The target was a TIR domain-containing protein from Pseudomonadota: MSLLTEAEVIARSRTVSRQSNIFKSTASTQVYDVFLSHSSNEPLEIIYGIKGYLEDANLTVYIDKVDDPQLSPDHVTPETAEILRMRMKSSKSLLYVYSRHSTKSRWMPWELGYFDALRGSVGILPVTQYAQSEFKGEEYLGLYPYADLALVKNSTRKQLWINRSASEYADLSGWVKGTEKIRRR

The starting binder was a nanobody of 122 residues: EVQVVESGGGLVQPGGSLRLSCAASGFGDLFGIYLVGWYRQAPGNQHERVAIISGSGRTLYPDSVKGRFTISRDNAKNTGYLQMNSLKSEDTAVYYCATFLFPGDPDDYAYWGQGTQVTVSS

Here is the predicted structure of the unmutated complex.
């Protein structure tokens, strides 16, 4: 099992669609599987690579840089906050992109706290410079489960997982959609 | 004018129990976004984190209190709680409640109470 690396994510970005997903519905019933919380400083290749991995798992994803490019995550206004709240209310889960680019975001902590209070389906998505087998983030990040990409047992197929620990996890797609709970294995 | 006020401290014998409350005001409907933390400071020591709870009820405890202390919250009442059982003399300290956002850069978003004294003595 290993956390996603920048190199893996950048490589995945080369074949992902850069088209917005928001066009799929104008009705208030549009539901995203994942609200992707990321720093304004996150490189576009990282964002698109993550989009690619989530779409491989058949998850729809909201990304403000892609889906609402008129917003500025670094300069949140009352109007911007309302749009972000609407998008979060239309999402089943939030993934917090934790990388070397995310440590200075003022708004990402608010999004995490808001979504946790709203639905509780929050997780950390670590992206590391070098391969790592487990998440060793800041002490407070231990409150939340984390996502990784790992082999399915007895298979050459990889899938996304959501973990509380090496022994307590679920399939990410099932967890997002509410068909699986994180369980000790 | 966000305010956080602790209550429920006092004198208790070893093995006893106390329940601390953390009343928050000025948050409106946003209290549930914030983490609630309990910290303590004994004379001559630095602040020690005792418990954290998220808006949805996720908790984190250090080994020194795990199994004896339970943090909880009531978001409808804008209140956090710390149930302290099996108290020891080592638990004697001033206890502080804090509300804060996720700690990527927490100093700008933390609100601290003034503290409440807990004394464990026979």
């Amino acid at each position: 099992m290993s956390l996603l690396t920048e190199a893996e994510v950048i490589a995945r970005s080369r074949t992902v669609s850069r088209q917005s997903n928001i066009f799929k519905s104008t009705a208030s019933t549009q539901v995203y599987d994942v609200f992707l919380s990321h720093s304004s400083n996150e490189p576009l290749e990282i964002i698109y690579g993550i989009k690619g991995y989530l779409e491989d798992a058949n998850l729809t994803v909201y990304i403000d840089k892609v889906d609402d490019p008129q917003l500025s995550p670094d300069h949140v206004t009352p109007e911007t906050a309302e749009i972000l709240r609407m998008r979060m209310k239309s999402s089943k889960s939030l993934l917090y992109v934790y990388s070397r680019h995310s440590t200075k975001s003022r708004w990402m902590p608010w999004e995490l706290g808001y979504f946790d209070a709203l639905r509780g389906s929050v997780g950390i998505l670590p992206v590391t410079q070098y391969a790592q087998s487990e998440f060793k983030g800041e002490e407070y990040l231990g409150l939340y489960p984390y996502a990784d990409l790992a082999l399915v047992k007895n298979s050459t197929r990889k899938q996304l997982w959501i973990n509380r620990s090496a022994s307590e996890y679920a399939d990410l797609s099932g967890w997002v959609k509410g068909t699986e709970k994180i369980r000790r294995r | 004018e966000v305010q956080v006020v602790e209550s429920g401290g006092g004198l208790v014998q070893p093995g006893g129990s106390l329940r601390l409350s953390c009343a928050a005001s000025g948050f409106g409907d946003l209290f549930g976004i914030y983490l609630v933390g309990w910290y303590r400071q004994a004379p001559g020591n630095q602040h020690e984190r005792v418990a954290i709870i998220s808006g949805s009820g996720r908790t984190l405890y250090p080994d020194s209190v795990k199994g004896r202390f339970t943090i909880s919250r009531d978001n409808a009442k804008n209140t956090g709680y710390l149930q302290m059982n099996s108290l020891k003399s080592e638990d004697t300290a001033v206890y502080y409640c804090a509300t804060f956002l996720f700690p990527g850069d927490p100093d700008d978003y933390a609100y601290w109470g003034q503290g409440t004294q807990v004394t464990v003595s026979s």

The site comprised a helical stretch of the target, including Trp110, Gly113, Tyr114 and Asp116, and a loop bearing Glu139, Tyr140, Leu141, Leu143 and Tyr144. The nanobody met it with all three complementarity-determining regions (CDRs). CDR1 and CDR3 supplied nonpolar side chains, while CDR2 packed against the loop and gathered polar groups around the target's Asp116. Residues are numbered sequentially along each chain rather than by an antibody convention.

All structures and changes in binding were computed, and none was checked by experiment. Each mutant was made from the best design so far, the baseline, and compared with it.

## Ile33Ser

Consider Ile33Ser in CDR1, which greatly worsened predicted binding. Isoleucine had rested against Trp110, Gly113 and Tyr114 of the target helix, whereas the serine mutant could not be placed reliably on the target. A small polar side chain was probably a poor cover for this largely aromatic patch.

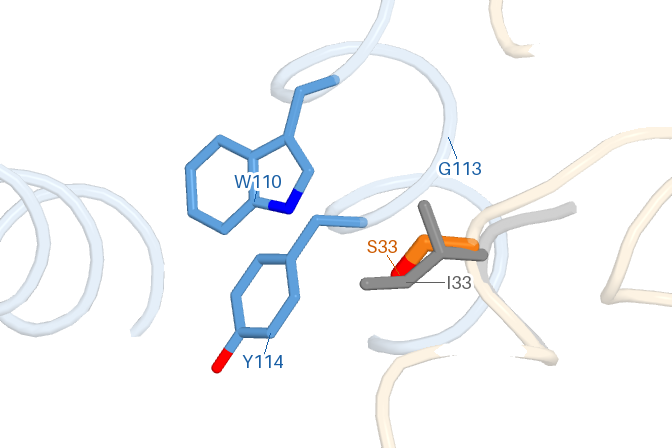
Ile33Ser, with the old side chain in gray, the new one in orange, and target residues Trp110, Gly113 and Tyr114 in blue. The close-ups each come from a single predicted structure, whose polar contacts are dashed; the discussion ignores those that don't recur across predictions.

## Gly104Arg

Under Gly104Arg in CDR3, the modeled interface became stronger. Glycine had made no consistent contact, and arginine only grazed the target's Tyr140, although the binder's Phe102 gained packing against target Ile124. These contacts explained little; replacing a flexible glycine may have steadied the loop. The mutant became the baseline.

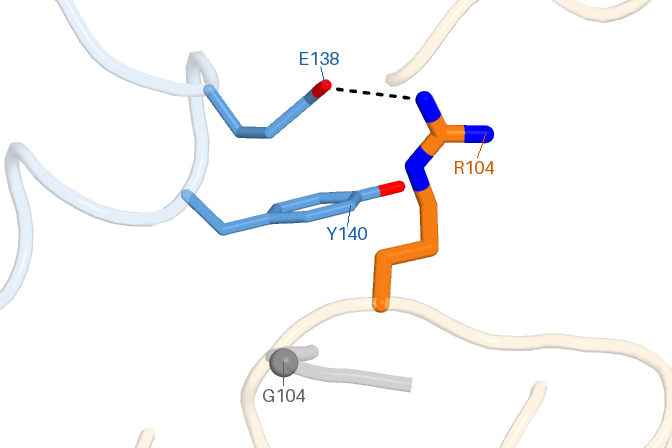
Gly104Arg near target Glu138 and Tyr140, with the old binder laid onto the new pose.

## Tyr109Glu

Predicted affinity for the Tyr109Glu mutant stayed about the same. The CDR3 tyrosine had lain against the target's Arg106, but glutamate found no lasting partner despite its complementary charge. The binder's Phe102 also lost contact with target Tyr96. Neither contact appeared essential, and the baseline kept its tyrosine.

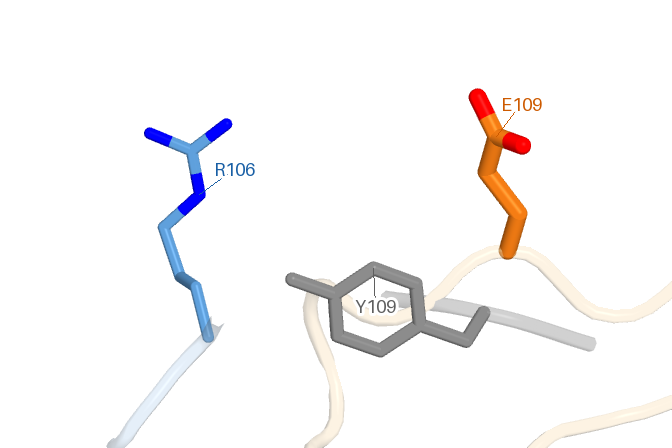
Tyr109Glu beside target Arg106.

## Phe102Ile

When Phe102Ile was modeled, the complex was destabilized. This CDR3 ring had touched the target's Tyr96, Leu112, Ile124, Tyr140 and Tyr144. Isoleucine gave up Tyr96 and Ile124 while adding Leu141, and the binder's neighboring Pro103 shifted from target Pro109 to Tyr140. The smaller, branched side chain seemed to fill this hydrophobic region less well.

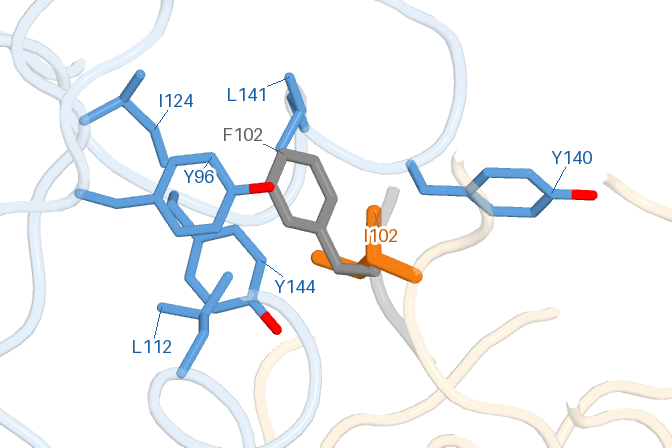
Phe102Ile among target Tyr96, Leu112, Ile124, Tyr140, Leu141 and Tyr144.

## Ser56Phe

Per the model, Ser56Phe in CDR2 probably impaired recognition severely. Serine had nestled against the target's Asp116 and hydrogen-bonded to it through both backbone and side chain. Phenylalanine touched target Asp116, Arg119 and Gly120 but made neither bond. Broader contact apparently could not compensate for depriving a carboxylate of its donors.

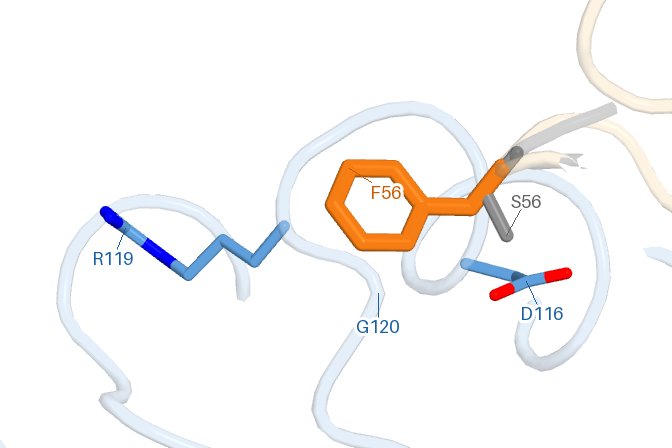
Ser56Phe with target Asp116, Arg119 and Gly120.

## Leu35Ala

Consider next Leu35Ala in CDR1, which left predicted binding far worse. Leucine had leaned on the target's Leu143, and with alanine no dependable arrangement of the complex emerged. Cutting the side chain back to a methyl group may have opened a gap at the interface or removed support for the binder's own loops.

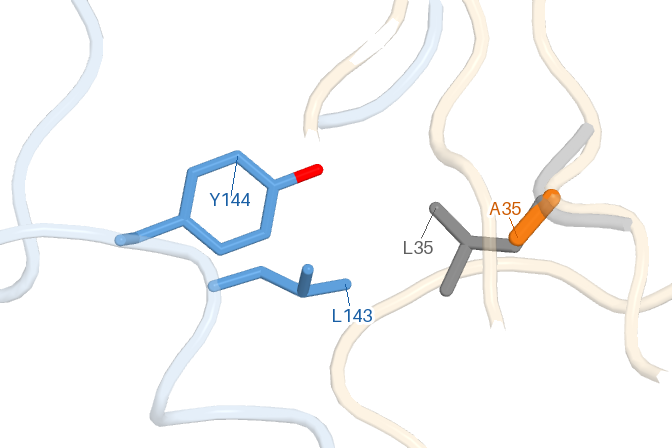
Leu35Ala near target Leu143 and Tyr144.

## Ser56Thr

Under Ser56Thr, the computed interface became weaker. Threonine preserved the side-chain hydrogen bond and packing with the target's Asp116, but the backbone bond disappeared. The binder's Ser54 also lost its bond to that aspartate, and its Phe100 parted from target Tyr140. The added methyl group probably disturbed the close fit of the CDR2 turn.

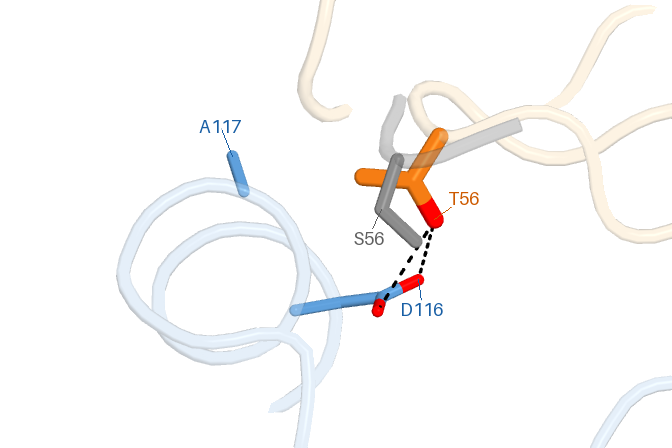
Ser56Thr beside target Asp116 and Ala117.

## Ser54Thr

Predicted affinity for the Ser54Thr mutant was essentially unchanged. Threonine kept this CDR2 position's hydrogen bond to the target's Asp116 and also reached Leu143 and Tyr144. Meanwhile, the binder's Leu35, Arg49 and Phe100 lost packing against target Leu143, Glu139 and Tyr140, respectively. Gains and losses may have canceled, and the mutation was not carried forward.

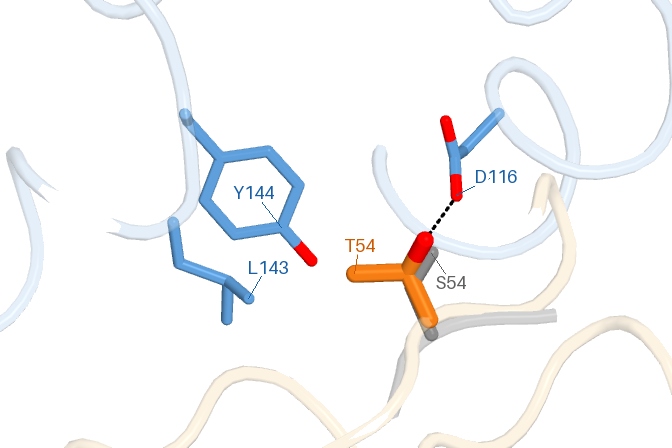
Ser54Thr with target Asp116, Leu143 and Tyr144.

## Leu60Trp

When Leu60Trp in CDR2 was modeled, the complex was stabilized. In the baseline, leucine had touched the target's Gly142; tryptophan lay against Leu141 instead. The binder's framework residue Arg49 moved its packing from target Glu139 to Leu141, and its Pro103 gained contact with target Tyr140. Binder Leu35 and Ile52 lost packing against target Leu143 and Tyr140, respectively.

The broad indole ring plausibly favored a different fit against the target loop, centered on the nonpolar side chain of Leu141. The mutation joined Gly104Arg in the baseline.

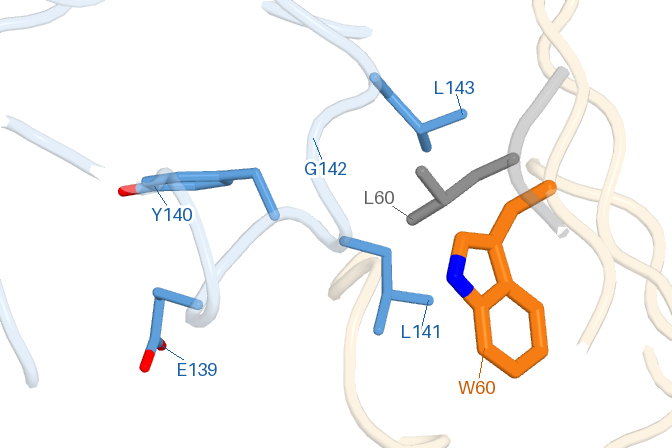
Leu60Trp alongside the target loop from Glu139 to Leu143.

## Pro103Ile

According to the model, Pro103Ile in CDR3 probably impaired recognition by a wide margin. Proline had rested on the target's Tyr140, and isoleucine touched both Tyr140 and Leu141, so the contacts did not account for the loss. Proline's ring restricts the backbone and may have held CDR3 in a shape that isoleucine could not maintain.

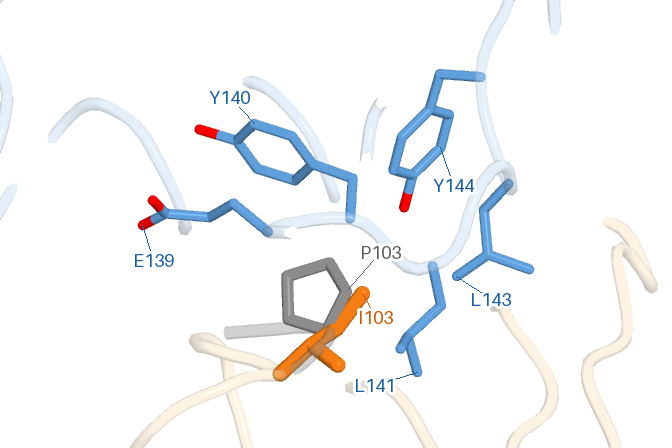
Pro103Ile with target Glu139, Tyr140, Leu141, Leu143 and Tyr144.

## Phe102Met

Consider Phe102Met, which left predicted binding much as it was. In the model of this baseline, phenylalanine only brushed the target's Pro109. Methionine packed against that proline, while the binder's Leu101 lost its contact there. A close approach between the like charges of binder Arg58 and target Arg164 also disappeared. A flexible nonpolar chain seemed an adequate substitute, but phenylalanine was retained.

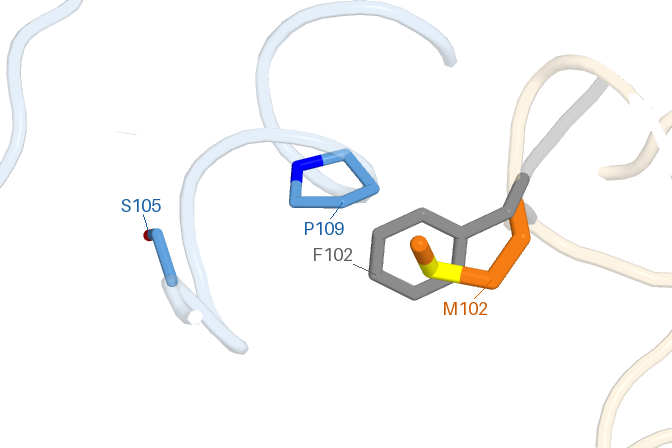
Phe102Met near target Ser105 and Pro109.

## Phe102Tyr

With Phe102Tyr, the interface was predicted to weaken. Where phenylalanine had scarcely reached the target's Pro109, tyrosine lay against both Pro109 and Lys104. The binder's Leu101 lost contact with target Pro109, and its Tyr109 gained one with target Arg106. The contacts offered no clear cause, although the added hydroxyl may have been costly in a position suited to nonpolar groups.

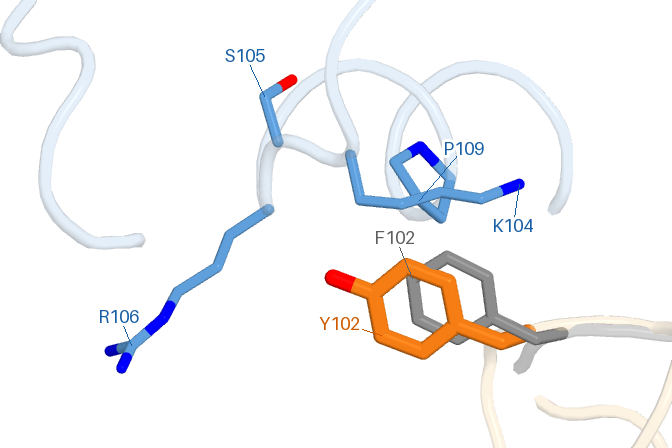
Phe102Tyr with target Lys104, Ser105, Arg106 and Pro109.

## Pro103Gly

Predicted affinity for the Pro103Gly mutant went down. Proline's packing against the target's Tyr140 dwindled to a glancing touch, and the binder's Arg49 and Trp60 both left target Leu141. A salt bridge from Arg49 to target Glu139 did not make up the difference, nor did renewed packing of binder Leu35 and Phe102 against target Leu143 and Tyr96. Since both a larger and a smaller residue fared worse, proline's backbone constraint was the likely asset.

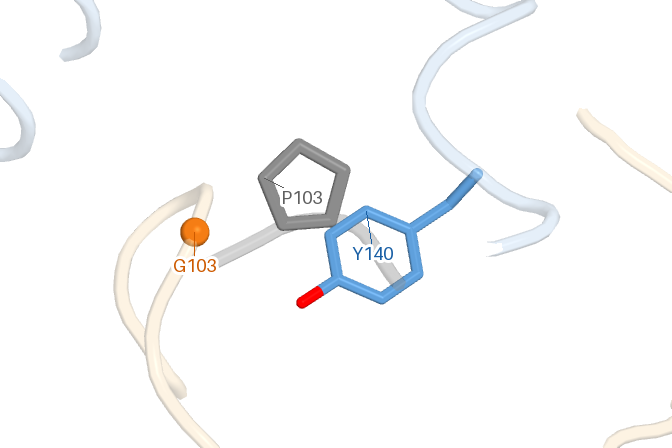
Pro103Gly beside target Tyr140, with the old binder laid onto the new pose.

## Ile33Phe

When Ile33Phe was modeled, the complex was strongly destabilized. Isoleucine had spanned the target's Trp110, Gly113 and Tyr114; phenylalanine kept only Tyr114 and reached Ala117 instead. The ring was probably too large for the shallow recess that a glycine leaves on a helix, so hydrophobicity alone did not suffice.

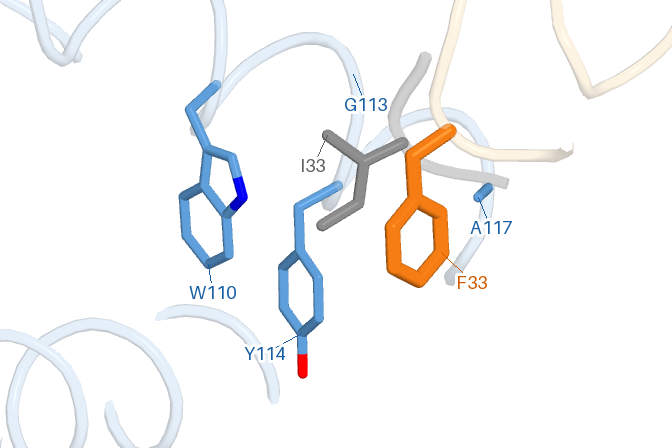
Ile33Phe with target Trp110, Gly113, Tyr114 and Ala117.

## Ser56Lys

Per the model, Ser56Lys probably caused a large loss of recognition. Lysine still lay against the target's Asp116 but lost both of serine's hydrogen bonds to it, bonding instead to the backbone of target Ala117. The binder's Tyr109 gained contact with target Arg106. The lysine formed no salt bridge, suggesting that the aspartate needed well-placed donors more than another positive charge nearby.

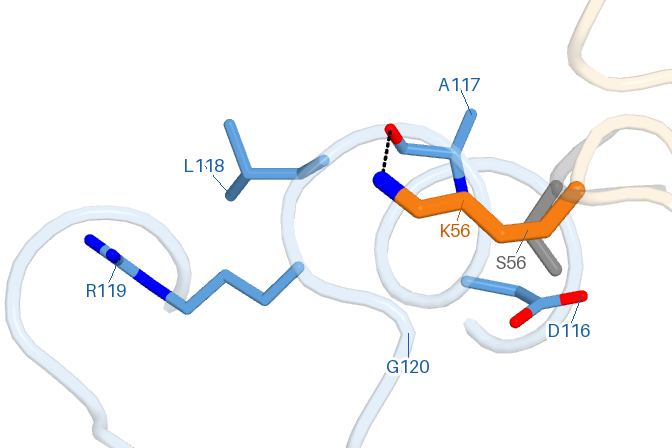
Ser56Lys alongside target residues Asp116 through Gly120.

## Leu35Gln

Consider Leu35Gln, which sharply worsened computed binding. Leucine only skimmed the target's Leu143 and Tyr144 in this baseline, and glutamine skimmed Tyr144 alone. So small a change in contact hardly explained the result. Together with the alanine mutant, it suggested that nonpolar bulk was needed here, perhaps to support the binder's own surface.

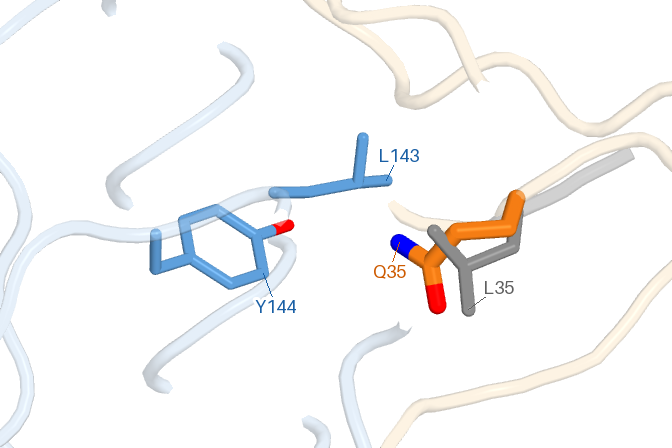
Leu35Gln near target Leu143 and Tyr144.

## Ile33Val

Under Ile33Val, the predicted interface grew stronger. Valine preserved isoleucine's contacts with the target's Trp110, Gly113 and Tyr114, and the binder's Arg58 no longer sat close to target Arg164. A branched nonpolar side chain one carbon smaller may have seated more comfortably on the helix, and reduced charge repulsion may have helped. The mutation was kept.

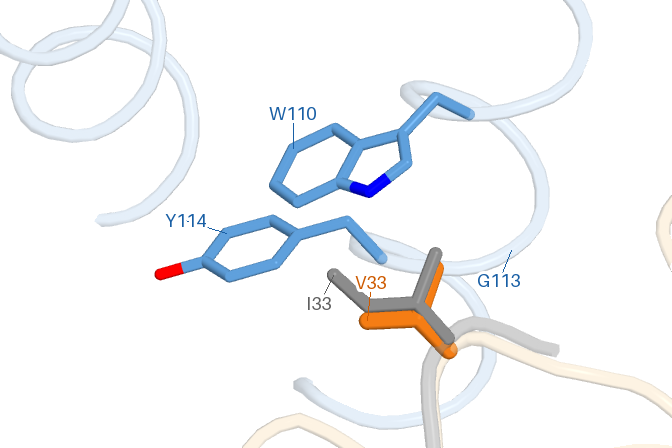
Ile33Val with target Trp110, Gly113 and Tyr114.

## The resulting design

The best design combined Ile33Val, Leu60Trp and Gly104Arg: EVQVVESGGGLVQPGGSLRLSCAASGFGDLFGVYLVGWYRQAPGNQHERVAIISGSGRTWYPDSVKGRFTISRDNAKNTGYLQMNSLKSEDTAVYYCATFLFPRDPDDYAYWGQGTQVTVSS

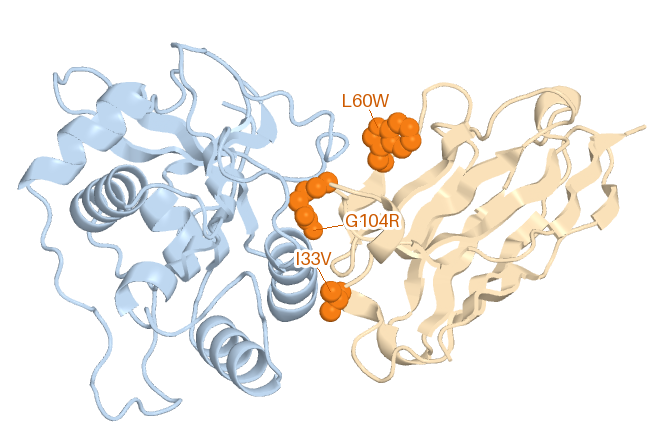
The whole final complex, with the target in pale blue, the binder in pale orange, and the side chains that differ from the start as orange spheres.

This design was predicted to bind far better than the start, and its interface was modeled with confidence. The binder's Leu30, Val33 and Leu101 covered the target helix around Trp110, while its Arg49, Ile52, Trp60 and Phe102 converged on target Leu141. Binder Asp108 formed a salt bridge with target Arg106.

The predictions favored a precise polar contact flanked by fitted nonpolar surfaces. The target's Asp116 took hydrogen bonds from the binder's Ser54, Gly55 and Ser56 and a salt bridge from its Arg58. Position 54 tolerated threonine, but position 56 preferred serine to every replacement tried. Elsewhere on the binder, the models favored a compact branched hydrophobe at 33, leucine at 35 and tryptophan at 60. In CDR3 they preferred phenylalanine or methionine at 102, proline at 103, and arginine over glycine at 104. The changes they argued against were added bulk at 56, a polar or aromatic residue at 33, a shortened or polar one at 35, isoleucine or tyrosine at 102, and loss of the proline at 103.